Q: The target is Peptidase M15 from Actinomycetes: MAGDQFLNATLEVKRKFIRRKAGEMGLTVTSEYRNDPNSFHGKNRAIDVAGAPAAMARFFRAFEPLAREKKGVRELFYDPVGAWDNFQRIPPVGGHSDHVHIAFDPPPTSS

The starting nanobody, numbered sequentially along its chain, is: QVQLQESGGGLVQPGGSLRLSCAASGTPLSTYFLGWYRQAPGKERELVASIYRGVRTYYAESVEGRFTISRDNVKNTLYLQMNSLKPEDTAMYYCRDGGRGSWGQGTQVTVSS

Predicted starting complex, target first:
Amino acid sequence: MAGDQFLNATLEVKRKFIRRKAGEMGLTVTSEYRNDPNSFHGKNRAIDVAGAPAAMARFFRAFEPLAREKKGVRELFYDPVGAWDNFQRIPPVGGHSDHVHIAFDPPPTSS
Amino acid sequence: QVQLQESGGGLVQPGGSLRLSCAASGTPLSTYFLGWYRQAPGKERELVASIYRGVRTYYAESVEGRFTISRDNVKNTLYLQMNSLKPEDTAMYYCRDGGRGSWGQGTQVTVSS
């Protein structure tokens, strides 16, 4: 899915795409929705995936362009490889060595 | 525009304590990710402590048991309580709010005998 296609996709289409990419890489979805209004998981805008370290690294790198280029990935965390937050690369955030966290935006309004 | 303002740094003796504050103006502090980082001269900025997924905390090994991260949503402020300070804790300390994707300007902590 090209960057603009992901950016403009509905949240459900984004979730389906992320789940499909995780499955293609042999990763298990370990978290999506939580009853936790204080997180992206509570807003159904985040997915955690886990599996072999190499697969988690590949998943992180596959989504990195969408975080870097402001194409709908708001957070992307995997301590061994890196962290992206609000479209900026930052030092690792801690607590993310055993999974990759991805959070995503709804499509832009008025466009 | 939302700004983050760090405060509470200063000069202390080894074994001393400080509490850093990170006050946010405008929108509330993020419920996604909040963190304290530090940068000593000639070194890269490194994670000290973070709050993730609303309430989950993480501490760097070098500060575990000595520092405590917390937040007060009413005051819209993130805190770092630093106890048993050591000379190696000397650095500029920065907060980051993941929802804003921004750094504060930093507050200097100097631990010197």

A: Every structure here, and every gain, loss or lack of change, is a computed estimate rather than a measurement.

Q: The first step is R53E/G98F. The binder's Arg53, in CDR2, forms a salt bridge with target Asp48 and a hydrogen bond with His99, but lies against the like-charged Arg34. Gly98, in CDR3, grazes target Asp85 and Asn86. What happens?

A: The pair is computed to be unfavorable, so the starting design remains the reference, the best so far. The variant has no reliable placement on the target. Glutamate might suit Arg34 yet repel Asp48, and phenylalanine might crowd CDR3, but their effects cannot be separated.

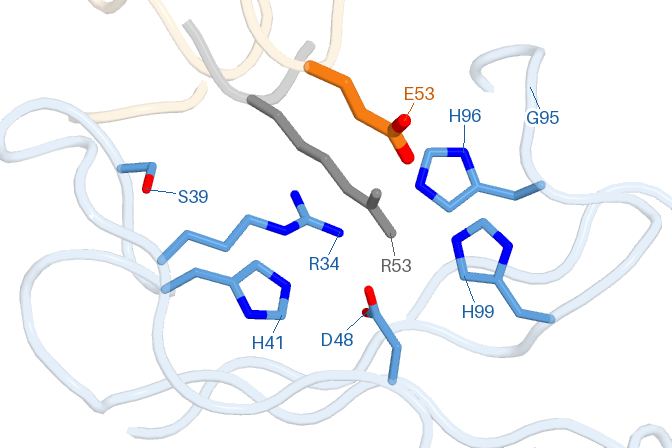
R53E near target Arg34, Asp48 and His99, with the old side chain gray, the new one orange and target residues blue. These views use one predicted model apiece and draw its polar contacts as dashes; only those that persist from model to model count as bonds in the text.

Q: What about Y58V? The binder's Tyr58, in CDR2, rests against target Gly94.

A: It is computed to be unfavorable, with no dependable binding mode. Glycine exposes flat backbone that a ring can cover, and valine is probably too short to do so.

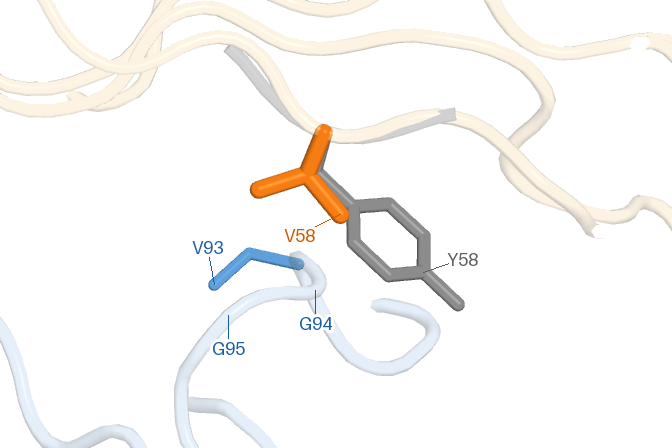
Y58V overlaid on the reference pose, beside target Val93, Gly94 and Gly95.

Q: S50V changes a CDR2 serine that hydrogen-bonds to the backbone of target Val93. How does it fare?

A: This substitution is computed to be unfavorable, and the complex becomes uncertain. Valine has no hydroxyl, so it likely leaves that backbone group without a partner.

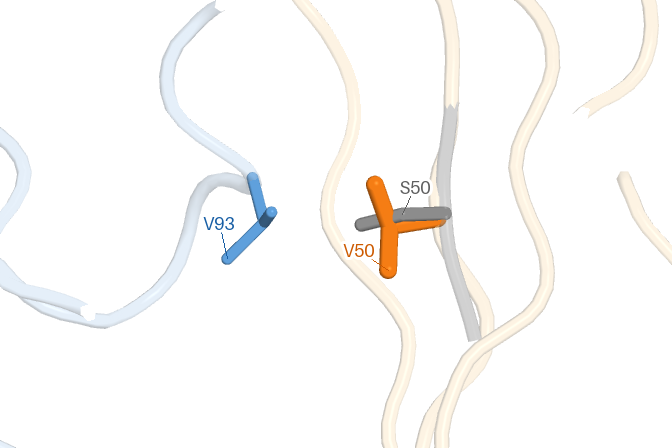
S50V overlaid on the reference pose, beside target Val93.

Q: In Y52W/D97Q, the binder's Tyr52 in CDR2 leans on target His96, while Asp97 in CDR3 has no lasting contact. What is the result?

A: Together they are computed to be unfavorable, and no trustworthy arrangement emerges. Tryptophan may be too bulky beside His96, though changing Asp97 could also disturb CDR3.

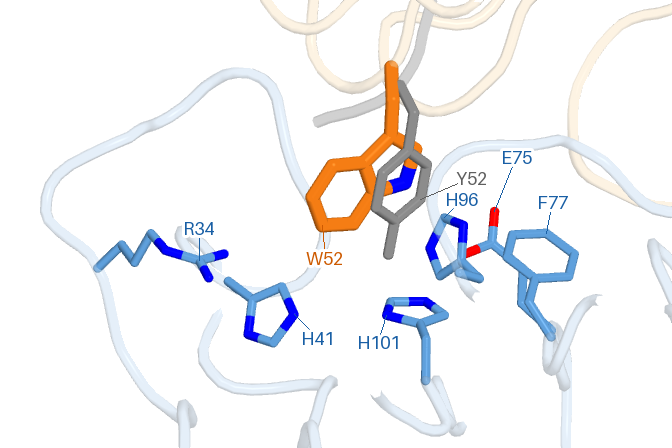
Y52W overlaid on the reference pose, with target residues including Phe77, His96 and His101.

Q: D97N/G98P alters two CDR3 neighbors, Asp97 with no steady partner and Gly98 at the edge of target Asp85 and Asn86. What follows?

A: The combination is computed to be unfavorable, leaving the binder's position unresolved. Proline restricts the backbone and asparagine removes a charge, so either might reshape the loop.

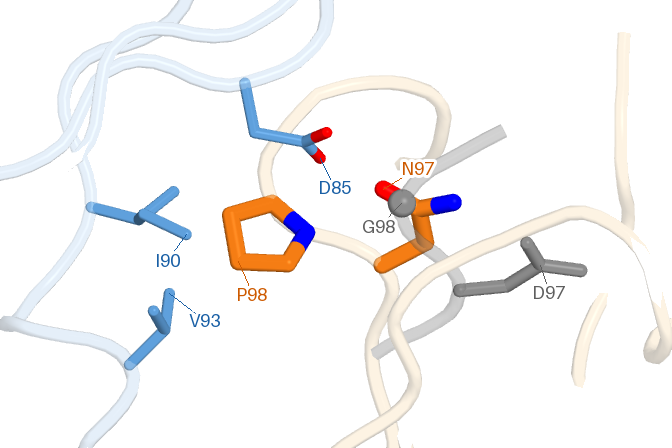
D97N/G98P overlaid on the reference pose, near target Asp85, Ile90 and Val93.

Q: And R96Q/R100H, also in CDR3? The binder's Arg96 makes a salt bridge with target Asp85, hydrogen-bonds to Gln88 and lies along Ile90. Arg100 only brushes target Asn86.

A: This step is computed to be unfavorable, without a well-defined complex. Losing the salt bridge is a plausible cause, since glutamine is neutral and shorter, but His100 may contribute.

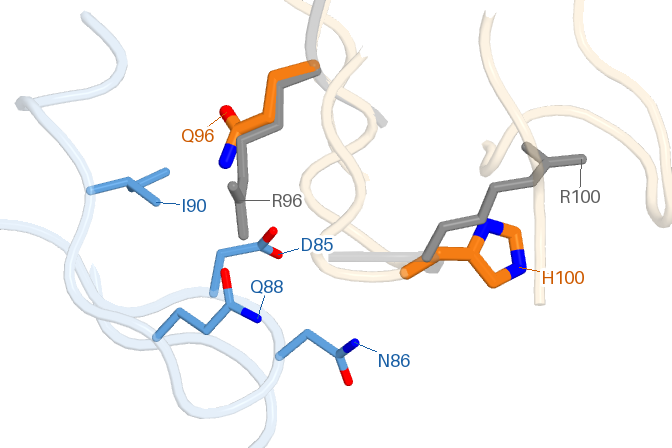
R96Q/R100H overlaid on the reference pose, near target Asp85, Asn86, Gln88 and Ile90.

Q: G101R replaces a CDR3 glycine that lightly touches target Asp85, Asn86 and Gln88. What does it do?

A: Arginine here is computed to be unfavorable, and the docking is unreliable. Despite the nearby acid, the loop may need glycine's small size or flexibility.

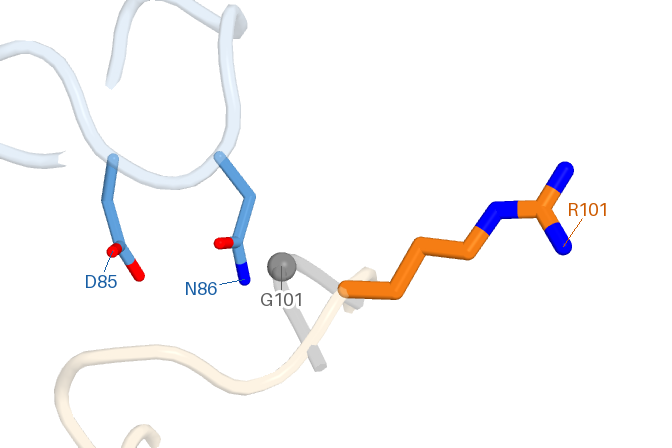
G101R beside target Asp85 and Asn86.

Q: Y58R/D97L changes the binder's ring over target Gly94, along with the aspartate that has no regular contact. How does it compare?

A: Against the reference, it is computed to be unfavorable, with no settled placement. Flexible arginine may cover the glycine less well than tyrosine, while leucine's share is unknown.

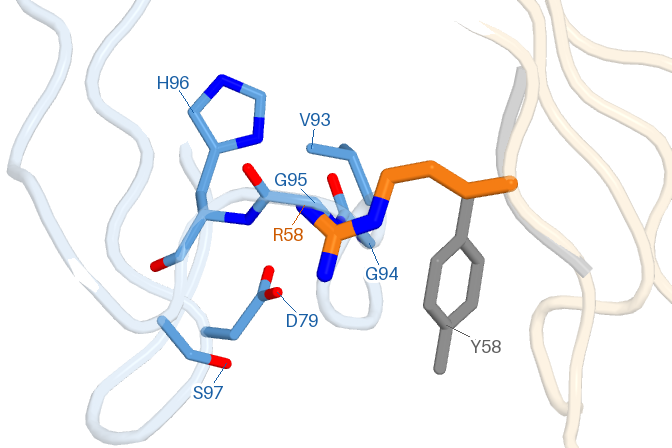
Y58R overlaid on the reference pose, near target Val93, Gly94, Gly95 and His96.

Q: Next is Y32N/Y58S. The binder's Tyr32, in CDR1, sits against target Ser39 and Phe40 and hydrogen-bonds to Lys43, and Tyr58 covers target Gly94. What is predicted?

A: The double substitution is computed to be unfavorable, and its binding mode is unclear. Two aromatic surfaces disappear at once. The loss at 58 would fit the valine result, so this says little about position 32.

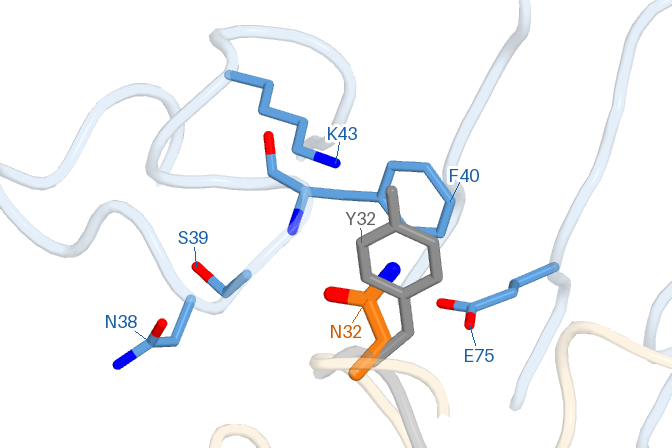
Y32N overlaid on the reference pose, near target Ser39, Phe40 and Lys43.

Q: Y32D/R53Y changes the binder's Tyr32, which meets target Ser39, Phe40 and Lys43, and Arg53, which meets Arg34, Asp48 and His99. What happens?

A: This pair is computed to be strongly favorable and becomes the reference. Asp32 stays against target Ser39 and Phe40 and hydrogen-bonds to the Phe40 backbone, although it lies near the like-charged Glu75. Tyr53 hydrogen-bonds to target Arg34 and nestles against Arg34, Ser39 and His41. The binder also gains hydrogen bonds to target backbone, from Thr31 to Ser39 and from Tyr52 to Val93 and Gly94.

A neutral ring probably suits Arg34 better than another positive charge, and aspartate may suit the exposed backbone where the target's short helix begins. Neither substitution is tested alone, so they share the credit.

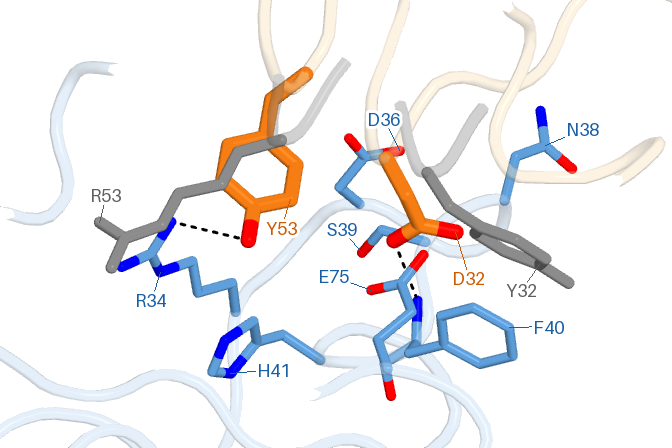
Y32D/R53Y among target Arg34, Ser39, Phe40, His41 and Glu75.

Q: On this reference, what does R100Y do? The binder's Arg100 has only a glancing contact with target Asn86.

A: It is computed to be unfavorable and is not kept. Tyr100 likewise just skims Asn86, so the ring finds no new partner. The contacts do not explain the decline.

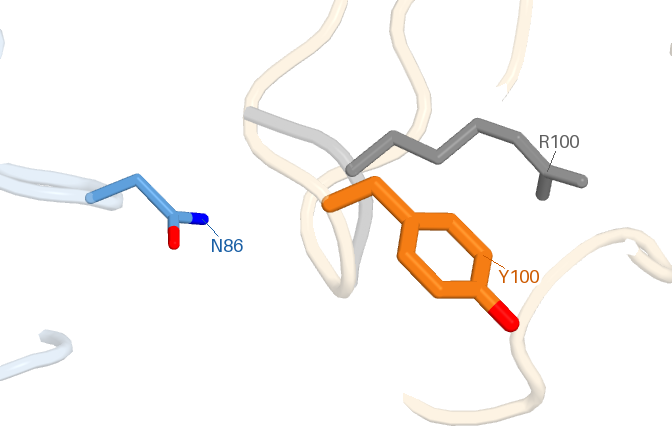
R100Y beside target Asn86.

Q: In Y58H/R100T, the binder's Tyr58 now spans target Gly94 and Gly95, and Arg100 grazes Asn86. How does that fare?

A: The step is computed to be strongly unfavorable, with no credible placement. Histidine's smaller, more polar ring may cover the glycines poorly, but threonine could also be responsible.

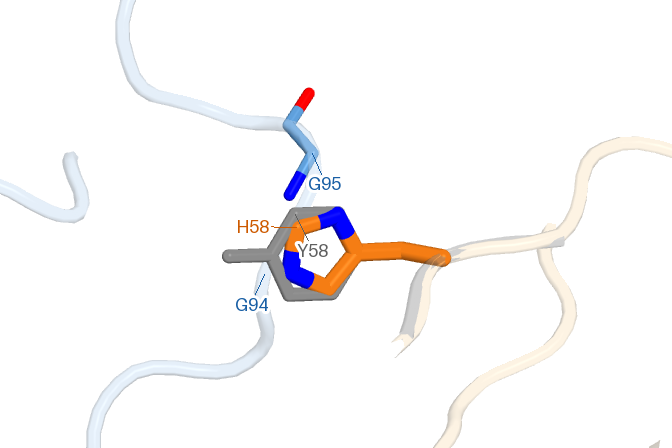
Y58H beside target Gly94 and Gly95.

Q: What about F33I/G101T? The binder's Phe33, in CDR1, presses against target Val93, and Gly101 lies at the fringe of Asp85, Asn86 and Gln88.

A: These are computed to be unfavorable by a wide margin, and the complex is poorly defined. Isoleucine keeps the hydrophobic character but loses the flat ring, while threonine adds a side chain where arginine is also disfavored. Either could matter.

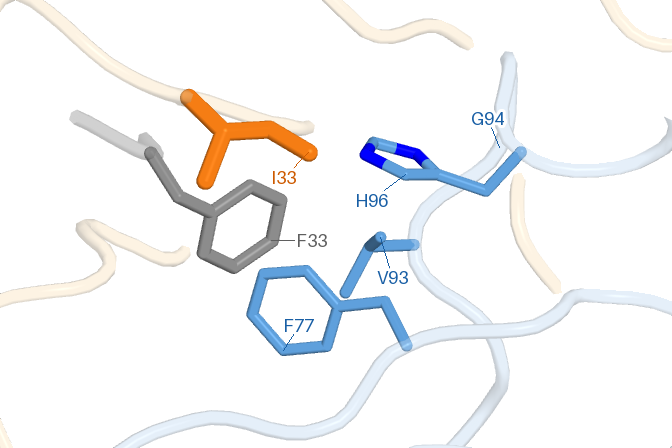
F33I near target Phe77, Val93, Gly94 and His96.

Q: Y58W enlarges the binder's ring over target Gly94 and Gly95. What is the outcome?

A: Tryptophan is computed to be unfavorable, so Tyr58 stays. Trp58 contacts Gly94 but not Gly95, which the binder's Tyr52 now touches. Farther away, the binder's Thr31 trades target Asn38 for Asp36, and Tyr53 loses its hydrogen bond to target Arg34. The larger ring seems to shift the whole binder, suggesting that tyrosine's particular shape matters.

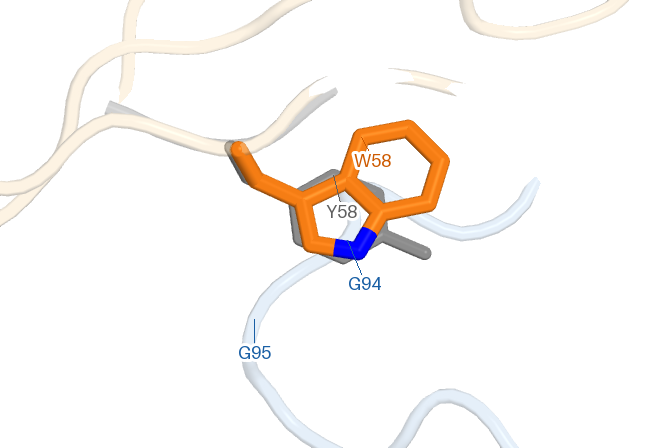
Y58W beside target Gly94 and Gly95.

Q: Then comes S30Q/Y52F. The binder's Ser30, in CDR1, has no steady contact. Tyr52 lies against target Val93, Gly94 and His96 and hydrogen-bonds to the backbone of the first two. What results?

A: The pair is computed to be favorable and is carried forward as the reference. Gln30 reaches target Phe40, and Phe52 keeps the ring contacts without the hydrogen bonds. The binder's Thr31 gains hydrogen bonds to target Asp36 and the Asn38 backbone, and Asp32 gains one to Ser39, while Tyr53 loses its bond to Arg34. The hydroxyl at 52 appears dispensable and CDR1 may fit more closely, but neither substitution can claim the gain alone.

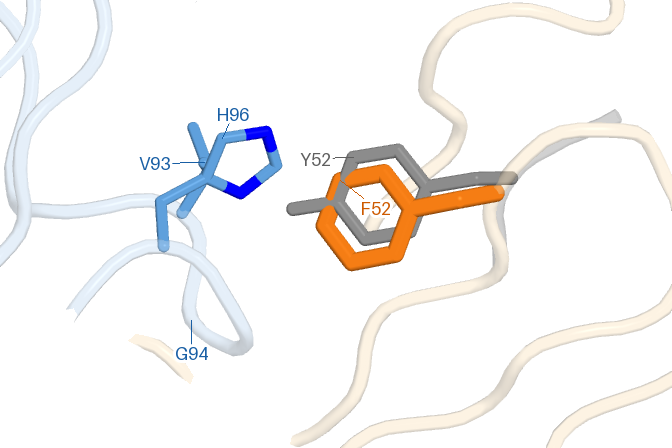
Y52F against target Val93, Gly94 and His96.

Q: Y53R/G99V changes the binder's Tyr53, which rests on target Arg34 and His41, and Gly99 in CDR3, whose backbone hydrogen-bonds to target Glu75 and Asp85. What happens?

A: This is computed to be strongly unfavorable, and no dependable pose remains. Arginine would restore the positive charge near Arg34, and valine may obstruct the close approach of the backbone. Both are plausible causes.

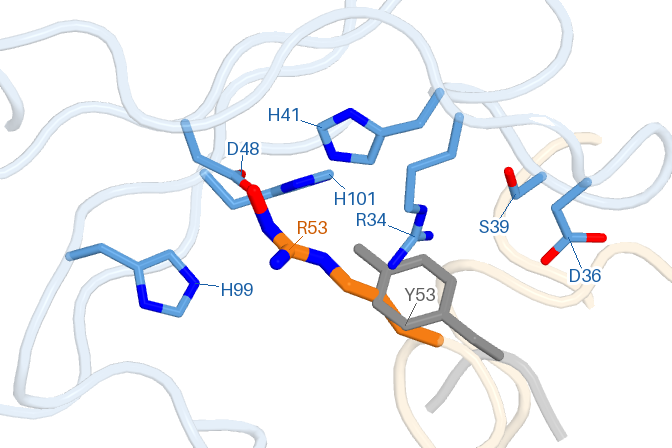
Y53R near target Arg34, His41, Asp48 and His99.

Q: What does R100Y do with Gln30 and Phe52 in place? The binder's Arg100 still only brushes target Asn86.

A: This time it is computed to be favorable, and it joins the reference. Tyr100 lies against target Phe40 and Arg74, hydrogen-bonds to the target's Arg45, and bonds through its backbone to Asn86. The binder's Tyr37 gains a hydrogen bond to the target Pro92 backbone and Gly99 gains one to Arg74, while Asp32 loses its bond to Ser39.

An aromatic ring plausibly suits this patch of phenylalanine and arginines. Because the same substitution is unfavorable without S30Q/Y52F, that pair may position the binder so the ring can reach it.

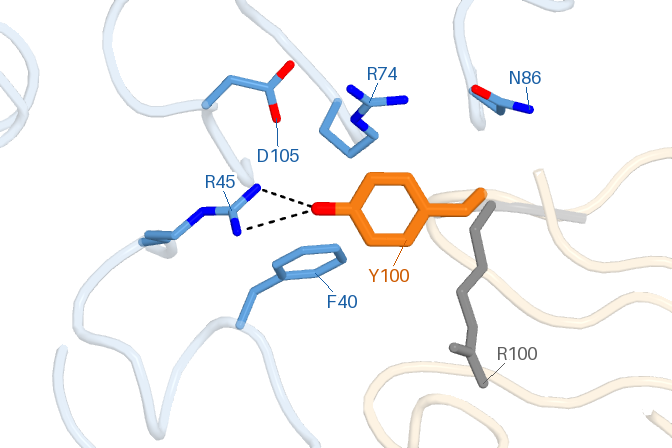
R100Y among target Phe40, Arg45, Arg74 and Asn86.

Q: And G99Y? The backbone of the binder's Gly99 hydrogen-bonds to target Arg74, Glu75 and Asp85.

A: It is computed to be strongly unfavorable and is dropped. Tyr99 touches target Phe40, and the binder's Gly98 gains a backbone bond to Asn86, but the hydrogen bonds at 99 vanish. Also lost are the binder's contacts from Thr31 to the target Ser39 backbone, Phe33 to Phe77, and Tyr37 to Pro92. A side chain here probably pushes the loop away, which would fit the valine variant too.

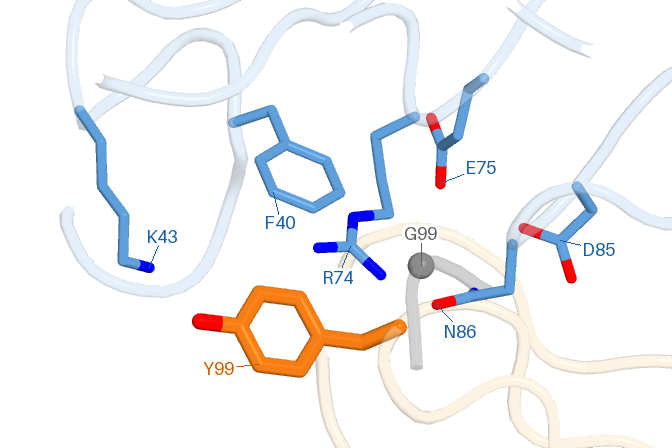
G99Y near target Phe40, Arg74, Glu75 and Asp85.

Q: Which design is best overall?

A: The one carrying S30Q/Y32D/Y52F/R53Y/R100Y. It is computed to be strongly favorable relative to the start, and its interface is predicted with confidence.

Its sequence is: QVQLQESGGGLVQPGGSLRLSCAASGTPLQTDFLGWYRQAPGKERELVASIFYGVRTYYAESVEGRFTISRDNVKNTLYLQMNSLKPEDTAMYYCRDGGYGSWGQGTQVTVSS

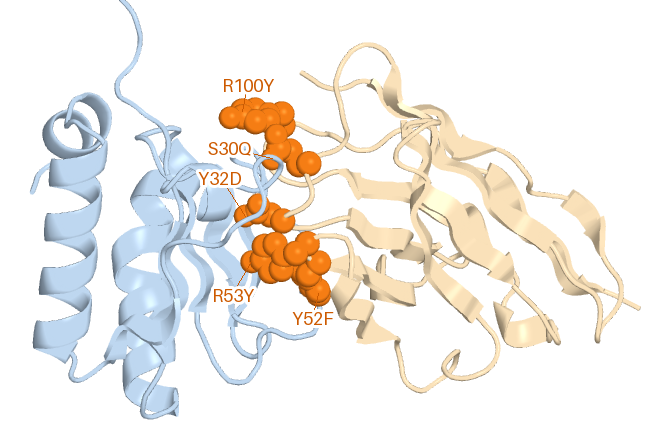
The whole final complex, with the target pale blue, the binder pale orange and side chains that differ from the start as orange spheres.

Q: What does this target want from a binder?

A: The predictions favor hydrophobic and aromatic cover for the target loop from Ile90 to His96, supplied by the binder's Phe33, Leu47, Phe52, Tyr58 and Trp103. The hydroxyls of binder Tyr37 and Ser50 bond to that loop's backbone.

Around target Arg34 to His41, they favor small polar residues in CDR1, Thr31 and Asp32, together with a neutral ring at binder position 53. In CDR3, they favor Arg96 opposite target Asp85 and glycines at 99 and 101, whose backbones form hydrogen bonds. Tyr100 is favored against target Phe40 and Arg74, but only in the design that also has Gln30 and Phe52.

The clearest things to avoid, from single substitutions, are valine at 50, valine or tryptophan at 58, and bulky side chains at 99 or 101. Paired substitutions suggest, less firmly, avoiding a charge at 53, tryptophan at 52 and the loss of Phe33 or Arg96.